# Reading a nanobody interface through its substitutions

The starting design is a nanobody (VHH) of 123 residues, modelled against a DUF2007 domain-containing protein from Halovibrio. It sits across a helical face of the target and reaches over to a nearby strand and loop. None of these binders has been made or assayed, so every structure and binding effect is a prediction.

Target sequence, possibly one domain of the protein: MTQVVSATYNSTMQAVNAYDELISMDFPREKVFFDKDANVVKVIVPDPGQREAQEMLNRHEPVDVQITPYEE

Starting design: QVQLVESGGGLAKPGGSLRLSCVATGTSFRIILMGWYRQAPGKDRELVAEILYRGHTAYADSVKGRFTISRDDAKNAVYLQMSDLKSEDTAVYYCNILALFLDSPDGEVLSYWGQGTRVTVSS

Folding the sequences together gives this model.
């Protein structure tokens, strides 16, 4: 099962830094999305990668983190 | 405050090349993210390529190996070298930046978009 991990940040710099960390990693089948106006970073990962994705996003002190199923 | 000037679009044949340029003008800001999006008729705007202030890049899967993003920090410029162009690359290409304003006590970051430049790839 594939999940979407979404983090919302209080500042654009926090969101940029989270996005930067994620795009520096090798996610062969996952996409990273950055909504610059909402300060939201999303990553699509399979279930085994969900914890690592949460840890990366949490390093940048998000105000909210949501995990939802990816709908193809 | 910040103005973006895009250039380099136009007509190309399949297999051809184009180079897009985007120059940000203004004072008292630093660019922390810059890149290119595109929108084909009837589709949502999609990321093509971005480069961040630390130098990491992101590319759409459909352009990897064909397009290269680069920057010139002294000129506040971003470039997209497009090679091996295909009809599927036909779209309006938009430059986008995030600018950090140095005069702001809270480090204000604002997003700016160019007016768009059309790229048409046809035989």
């Amino acid at each position: 099962m594939t999940q979407v991990v979404s983090a919302t940040y209080n500042s654009t710099m926090q969101a940029v830094n989270a996005y930067d960390e994620l795009i520096s990693m090798d996610f062969p089948r996952e996409k990273v999305f950055f909504d610059k106006d909402a300060n939201v970073v999303k990553v699509i990962v399979p279930d085994p990668g969900q914890r690592e994705a949460q840890e990366m996003l949490n390093r940048h002190e998000p105000v909210d983190v949501q995990i939802t199923p990816y709908e193809e | 405050q910040v103005q973006l000037v895009e250039s380099g679009g136009g007509l190309a044949k399949p297999g051809g090349s184009l180079r897009l340029s985007c120059v940000a003008t203004g004072t008292s800001f630093r660019i922390i993210l810059m890149g290119w999006y595109r929108q084909a008729p009837g589709k949502d705007r999609e990321l093509v390529a971005e480069i961040l202030y630390r130098g990491h890049t992101a590319y759409a899967d459909s352009v990897k190996g064909r397009f290269t993003i680069s920057r010139d920090d002294a000129k506040n410029a971003v470039y997209l070298q497009m090679s091996d162009l295909k009809s599927e690359d036909t779209a309006v290409y938009y430059c986008n930046i995030l600018a950090l304003f140095l005069d702001s006590p809270d480090g204000e970051v604002l997003s700016y978009w160019g007016q768009g430049t059309r790229v048409t790839v046809s035989s």

Numbering runs sequentially along each chain and follows no antibody scheme. The binder's CDR2 loop covers the helical face, where Leu52, Tyr53, Arg54, His56 and Ala58 meet target residues from Met13 to Ser24. Binder Tyr37 and Glu50 make polar contacts with target Lys36, while binder Leu33 and Leu98 rest against that lysine and target Phe34. Binder Ile32 and Val109 touch target Met13 and Thr12, respectively.

## Round 1: Leu52Arg + Leu98Val

Q: What happens when Leu52Arg + Leu98Val puts a charge in CDR2 and shortens a CDR3 side chain?

A: Predicted binding is much weaker, and the starting design remains the running best. Leu52 lies against target Tyr19, Asp20 and Ile23, and Leu98 against Phe34 and Lys36, but the variant cannot be placed reliably. Either substitution could disturb hydrophobic packing.

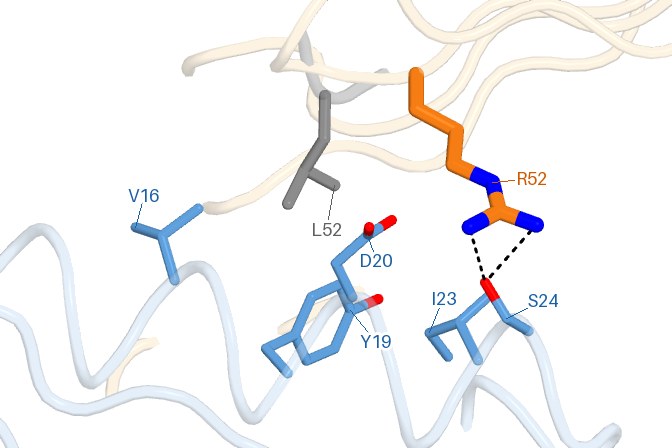
Leu52Arg, with the old side chain gray, the new one orange, and target Val16, Tyr19, Asp20, Ile23 and Ser24 blue. Each close-up shows one of several predicted models, with close polar atoms joined by dashes; the description keeps to bonds found in a majority of the models.

## Round 2: Arg30Lys

Q: Does Arg30Lys, trading one positive side chain for another in CDR1, make a difference?

A: Predicted binding is essentially unchanged, and the substitution is not kept. Neither side chain touches the target consistently. A new contact between binder Ala58 and target Arg29 brings no evident benefit.

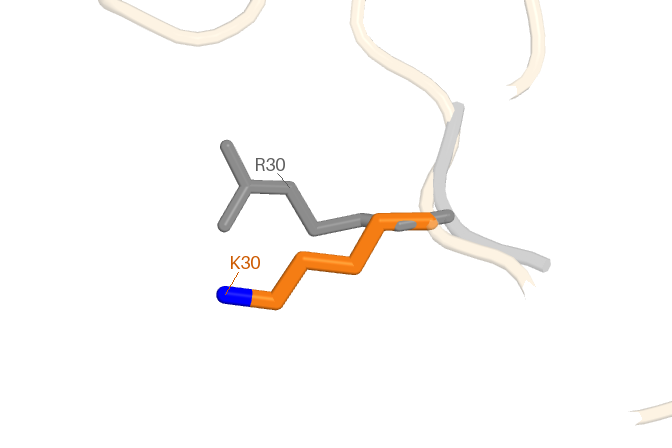
Arg30Lys, with no target residue near enough to draw.

## Round 3: Arg54Gln + Ala58Gly

Q: How does CDR2 respond when Arg54Gln + Ala58Gly removes a charge and a methyl group?

A: Predicted binding is reduced. Arg54 forms a salt bridge with target Asp20, and Ala58 touches target Ile23, while the variant's position is uncertain. Glutamine cannot form that bridge, and glycine offers less surface and more flexibility, but their effects cannot be separated.

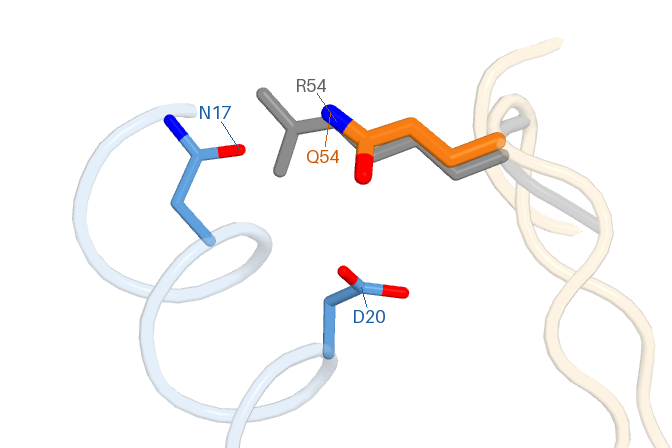
Arg54Gln beside target Asn17 and Asp20.

## Round 4: Leu33Phe + Tyr53Phe

Q: What about Leu33Phe + Tyr53Phe, which places phenylalanine in both CDR1 and CDR2?

A: The pair is predicted to be damaging, and no dependable complex emerges. Leu33 fits against target Tyr19, Phe34 and Lys36, where a rigid ring may be awkward. Tyr53 covers target Met13 and Val16 and hydrogen-bonds to Asn17, so losing its hydroxyl may also matter.

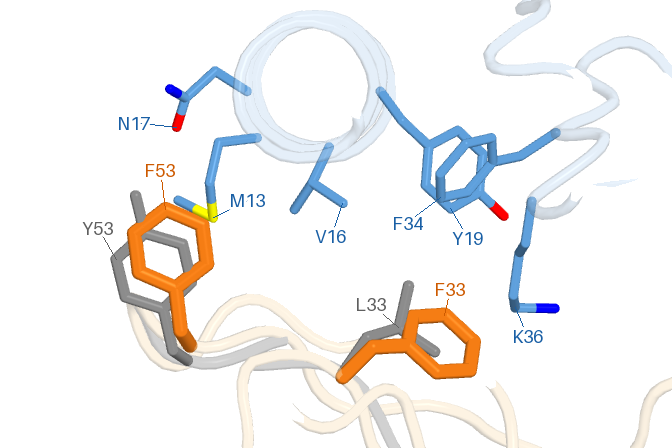
Leu33Phe + Tyr53Phe among target Met13, Val16, Asn17, Tyr19, Phe34 and Lys36.

## Round 5: Tyr53Leu + His56Asn

Q: Tyr53Leu + His56Asn replaces two CDR2 rings with smaller groups. What follows?

A: Predicted binding is greatly reduced, with no trustworthy placement. Along with the Tyr53 contacts, the pair puts at risk those of His56, which hydrogen-bonds to target Asp20 and lies against Asp20, Ile23 and Ser24. Smaller groups may cover the helix less well.

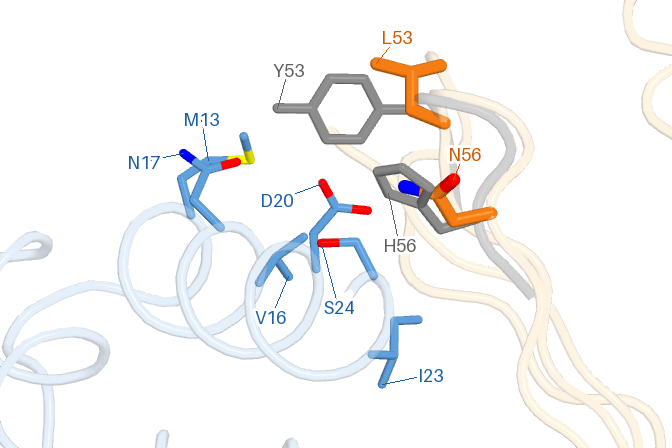
Tyr53Leu + His56Asn, laid onto the earlier design's pose, with target Met13, Val16, Asn17, Asp20, Ile23 and Ser24.

## Round 6: Met34Gly + Arg54Thr

Q: What comes of Met34Gly + Arg54Thr, which removes a CDR1 side chain and puts a short polar one in CDR2?

A: Predicted binding is stronger, and both substitutions enter the running best. Thr54 replaces the salt bridge to target Asp20 with a hydrogen bond and close packing, suggesting that a compact hydroxyl-bearing residue suits this carboxylate. Binder position 34 has no lasting target contact before or after, though it could influence loop shape. This round alone cannot divide the credit.

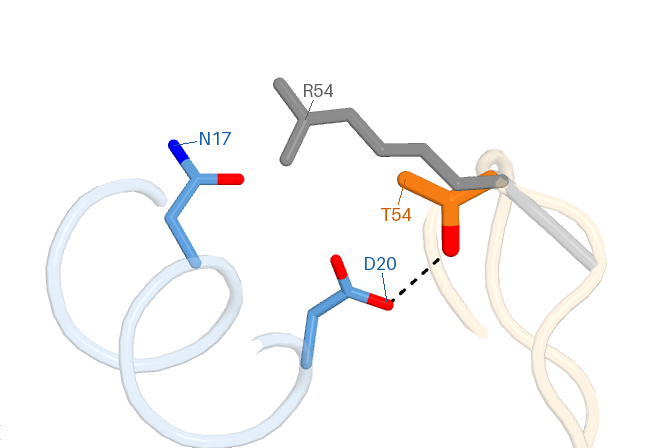
Arg54Thr next to target Asn17 and Asp20.

## Round 7: Leu33Met

Q: How does Leu33Met fare, with a more flexible hydrophobic chain in CDR1?

A: It is predicted to be tolerated, with no clear gain, so leucine stays. In the running best, Leu33 touches target Phe34 and Lys36, whereas methionine touches Tyr19 and Phe34. This looks like an even trade between side chains of similar size.

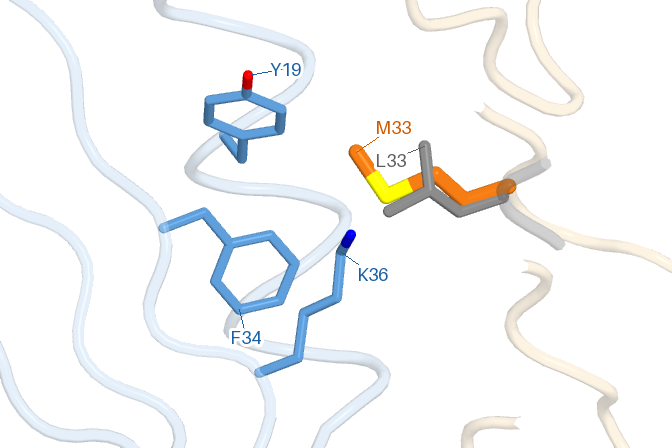
Leu33Met with target Tyr19, Phe34 and Lys36.

## Round 8: Tyr53Phe + Leu98Ser

Q: Tyr53Phe + Leu98Ser takes a hydroxyl from CDR2 and makes a CDR3 position small and polar. What is the effect?

A: Predicted binding is far weaker, and the new contacts are uncertain. Phenylalanine has no hydroxyl to offer target Asn17, and serine lacks the nonpolar bulk that Leu98 sets against target Phe34 and Lys36. Either loss could contribute.

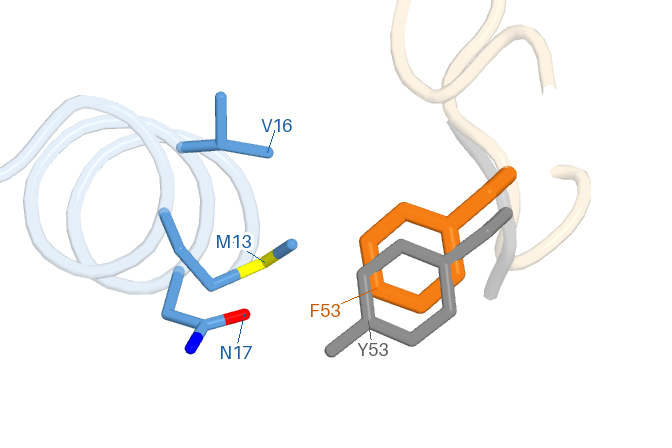
Tyr53Phe near target Met13, Val16 and Asn17.

## Round 9: Leu33Ser

Q: What does a small polar residue do in CDR1, as Leu33Ser?

A: It is predicted to be severely damaging, leaving no reliable binding arrangement. Serine is probably too short and polar to replace leucine against the ring of target Phe34 and the hydrocarbon stem of Lys36.

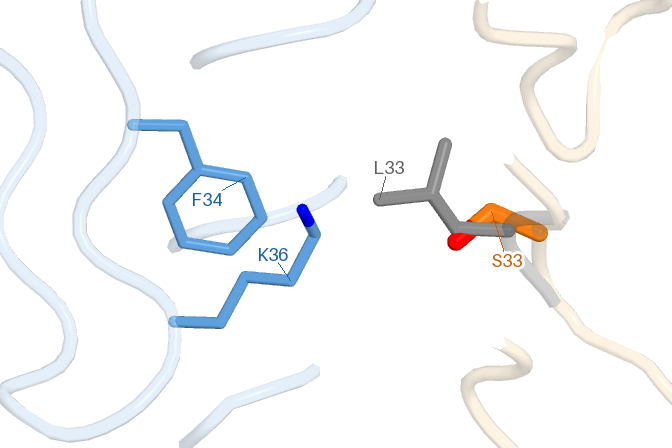
Leu33Ser, superimposed on the earlier design's pose, with target Phe34 and Lys36.

## Round 10: Tyr53Thr

Q: Tyr53Thr keeps a hydroxyl in CDR2 on a shorter side chain. How does that compare?

A: Predicted binding is sharply reduced, and the complex is poorly defined. Threonine presumably cannot span the distance that lets tyrosine cover target Met13 and Val16 while bonding to Asn17. Where a hydroxyl sits matters as much as having one.

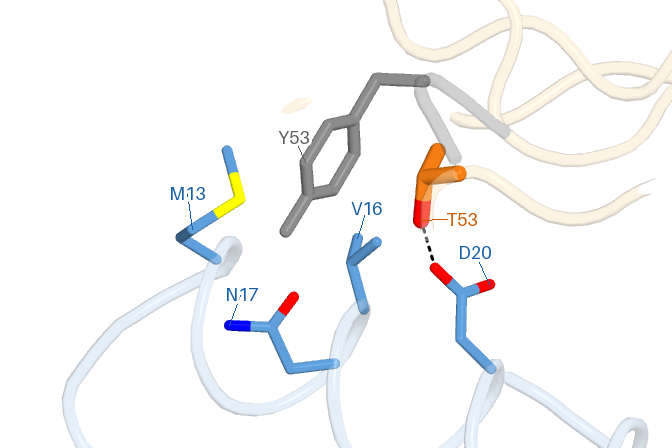
Tyr53Thr with target Met13, Val16, Asn17 and Asp20.

## Round 11: Tyr53Ile

Q: What does Tyr53Ile do, with a branched hydrocarbon at the same position?

A: Predicted binding is weaker. Isoleucine makes no persistent contact, giving up those tyrosine makes with target Met13, Val16 and Asn17. Hydrophobic character alone appears insufficient here.

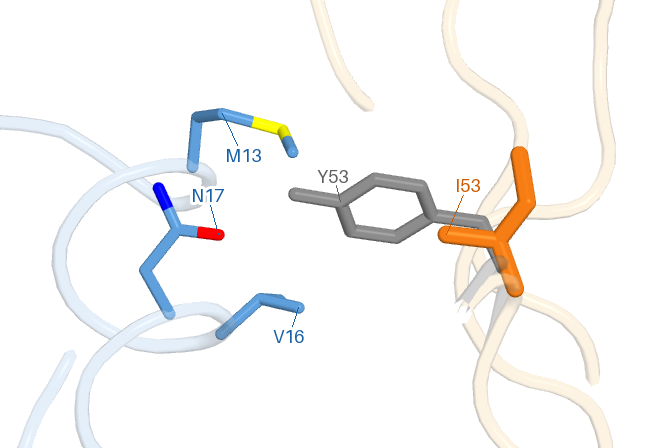
Tyr53Ile with target Met13, Val16 and Asn17.

## Round 12: Leu52Val

Q: What happens when Leu52Val trims one carbon from a CDR2 side chain?

A: Predicted binding is improved, and Val52 joins the running best. By this stage Leu52 contacts only target Asp20, and valine does the same, so the contacts do not explain the gain.

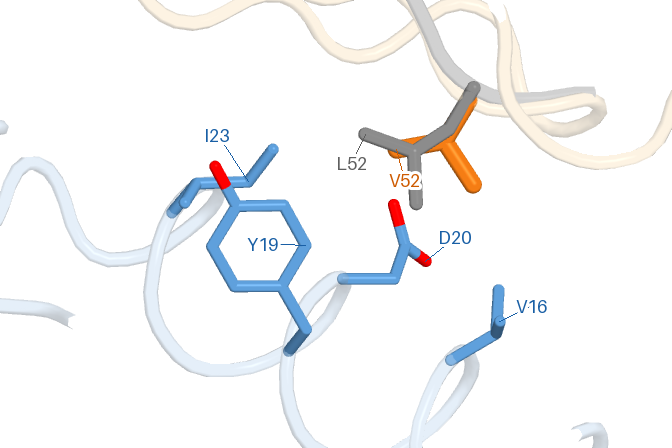
Leu52Val facing target Val16, Tyr19, Asp20 and Ile23.

## Round 13: Val109Pro

Q: How does Val109Pro, which restricts the CDR3 backbone, affect the design?

A: It is predicted to be advantageous and is carried forward. Valine touches target Thr12, while proline reaches both Thr12 and Met13. Neighbouring binder Glu108 now rests on target Ser11 and hydrogen-bonds to the backbone and side chain of Thr12. Proline may hold the loop in a shape that presents this glutamate well.

Elsewhere, binder Leu47 loses contact with target Arg29, and binder Asp61 parts from target Glu30, possibly easing repulsion between two negative charges.

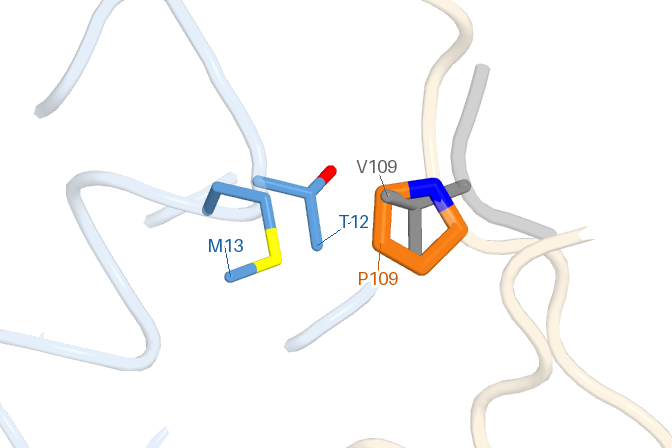
Val109Pro beside target Thr12 and Met13.

## Round 14: Thr54Arg

Q: What if Thr54Arg restores the original CDR2 residue?

A: Predicted binding is reduced, so threonine stays. Arginine still touches target Asp20 and regains the salt bridge in place of threonine's hydrogen bond. This single substitution shows that the predictions prefer threonine in the present background, perhaps because immobilizing and desolvating a long charged chain costs more than the bridge returns.

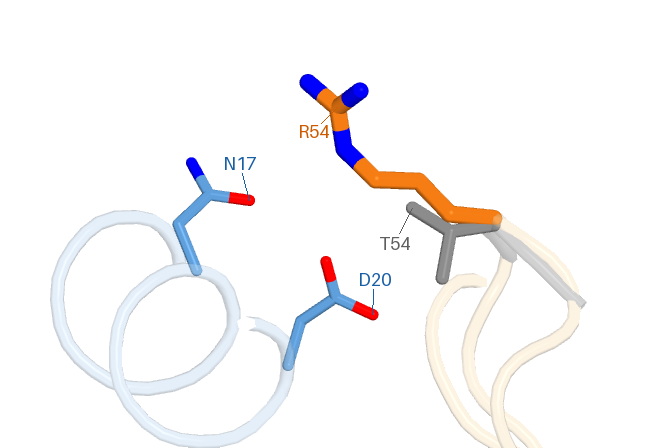
Thr54Arg near target Asn17 and Asp20.

## Round 15: Glu50Phe

Q: Glu50Phe exchanges an acid for an aromatic ring at the start of CDR2. What results?

A: Predicted binding is much weaker, and the variant has no well-defined position. Glu50 touches and hydrogen-bonds to target Tyr19 and forms a salt bridge with Lys36. Phenylalanine can supply neither polar interaction, which probably accounts for the loss.

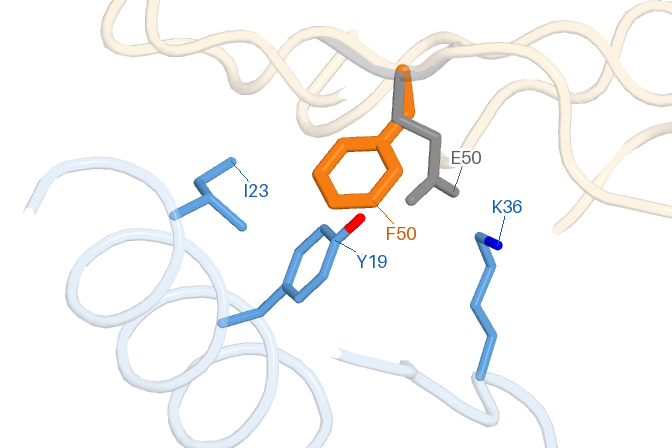
Glu50Phe, overlaid on the earlier design's pose, with target Tyr19, Ile23 and Lys36.

## Round 16: Leu33Tyr

Q: How does CDR1 respond to a ring bearing a hydroxyl, as Leu33Tyr?

A: The substitution is predicted to be highly damaging. Tyrosine keeps leucine's contact with target Lys36 but loses Phe34. That lysine gains a hydrogen bond from binder Asn96 and loses its salt bridge with binder Glu50. The larger ring seems to disrupt the neighbouring polar network.

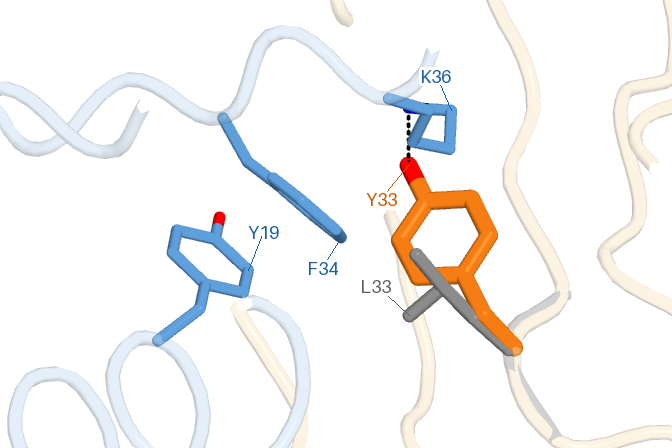
Leu33Tyr among target Tyr19, Phe34 and Lys36.

## Round 17: Ile32Val + Ala58Leu

Q: What comes of Ile32Val + Ala58Leu, shrinking a CDR1 residue while enlarging one in CDR2?

A: Predicted binding is far weaker, and the pair is not kept. Val32 retains contact with target Met13 and Val16, while Leu58 extends beyond Ile23 to target Tyr19 and Arg29. Binder Asp61 again approaches the like-charged target Glu30. Crowding or repulsion may outweigh the added contacts, though neither substitution can be blamed alone.

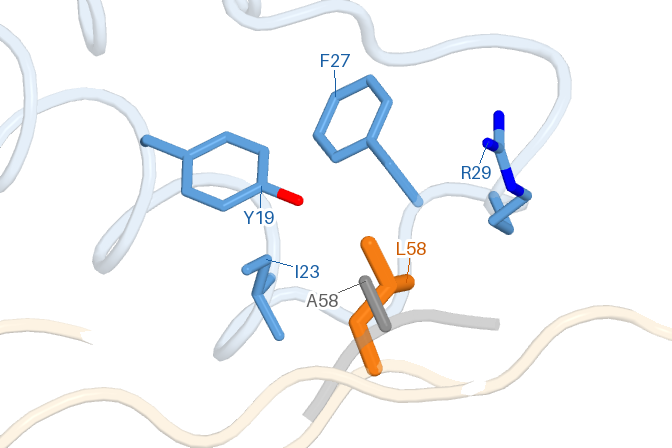
Ala58Leu with target Tyr19, Ile23, Phe27 and Arg29.

## The resulting design: Met34Gly + Leu52Val + Arg54Thr + Val109Pro

The overall best is the design from round 13. Its predicted binding is much stronger than that of the starting design, and its interface is modelled with confidence.

Final sequence: QVQLVESGGGLAKPGGSLRLSCVATGTSFRIILGGWYRQAPGKDRELVAEIVYTGHTAYADSVKGRFTISRDDAKNAVYLQMSDLKSEDTAVYYCNILALFLDSPDGEPLSYWGQGTRVTVSS

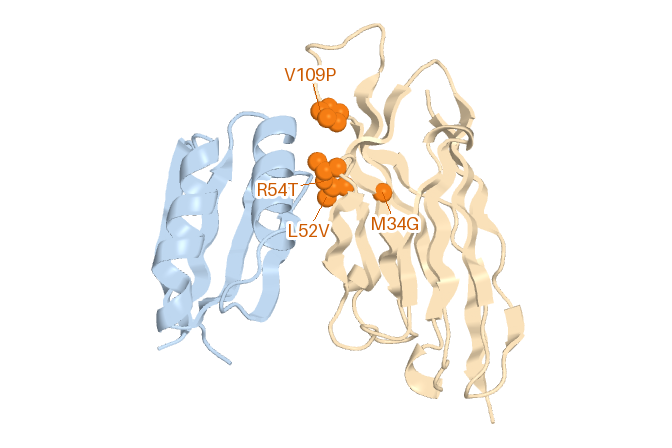
The whole final complex, with the target pale blue, the binder pale orange, and side chains that differ from the start as orange spheres.

## What this target wants from a binder

Along the helix, the predictions favor binder Tyr53, whose ring and hydroxyl together serve target Met13, Val16 and Asn17. Around target Asp20 they favor compact residues, binder Val52 and the hydrogen-bonding Thr54. Binder Ile32, His56 and Ala58 complete this face, although they, like Gly34 and Leu98, are varied only in pairs, so their individual importance is unsettled.

At target Phe34 and Lys36, the predictions favor a medium, nonaromatic hydrophobic residue at binder position 33, either leucine or methionine. The lysine also meets binder Tyr37, Leu98 and the acidic Glu50, which links it to target Tyr19. In CDR3, Pro109 is favored, accompanied by hydrogen bonds from Glu108 to target Thr12.

The predictions argue against small or branched replacements for binder Tyr53, serine or tyrosine at position 33, and a hydrophobic ring in place of Glu50. More tentatively, they discourage bulk at position 58 and bringing binder Asp61 close to target Glu30.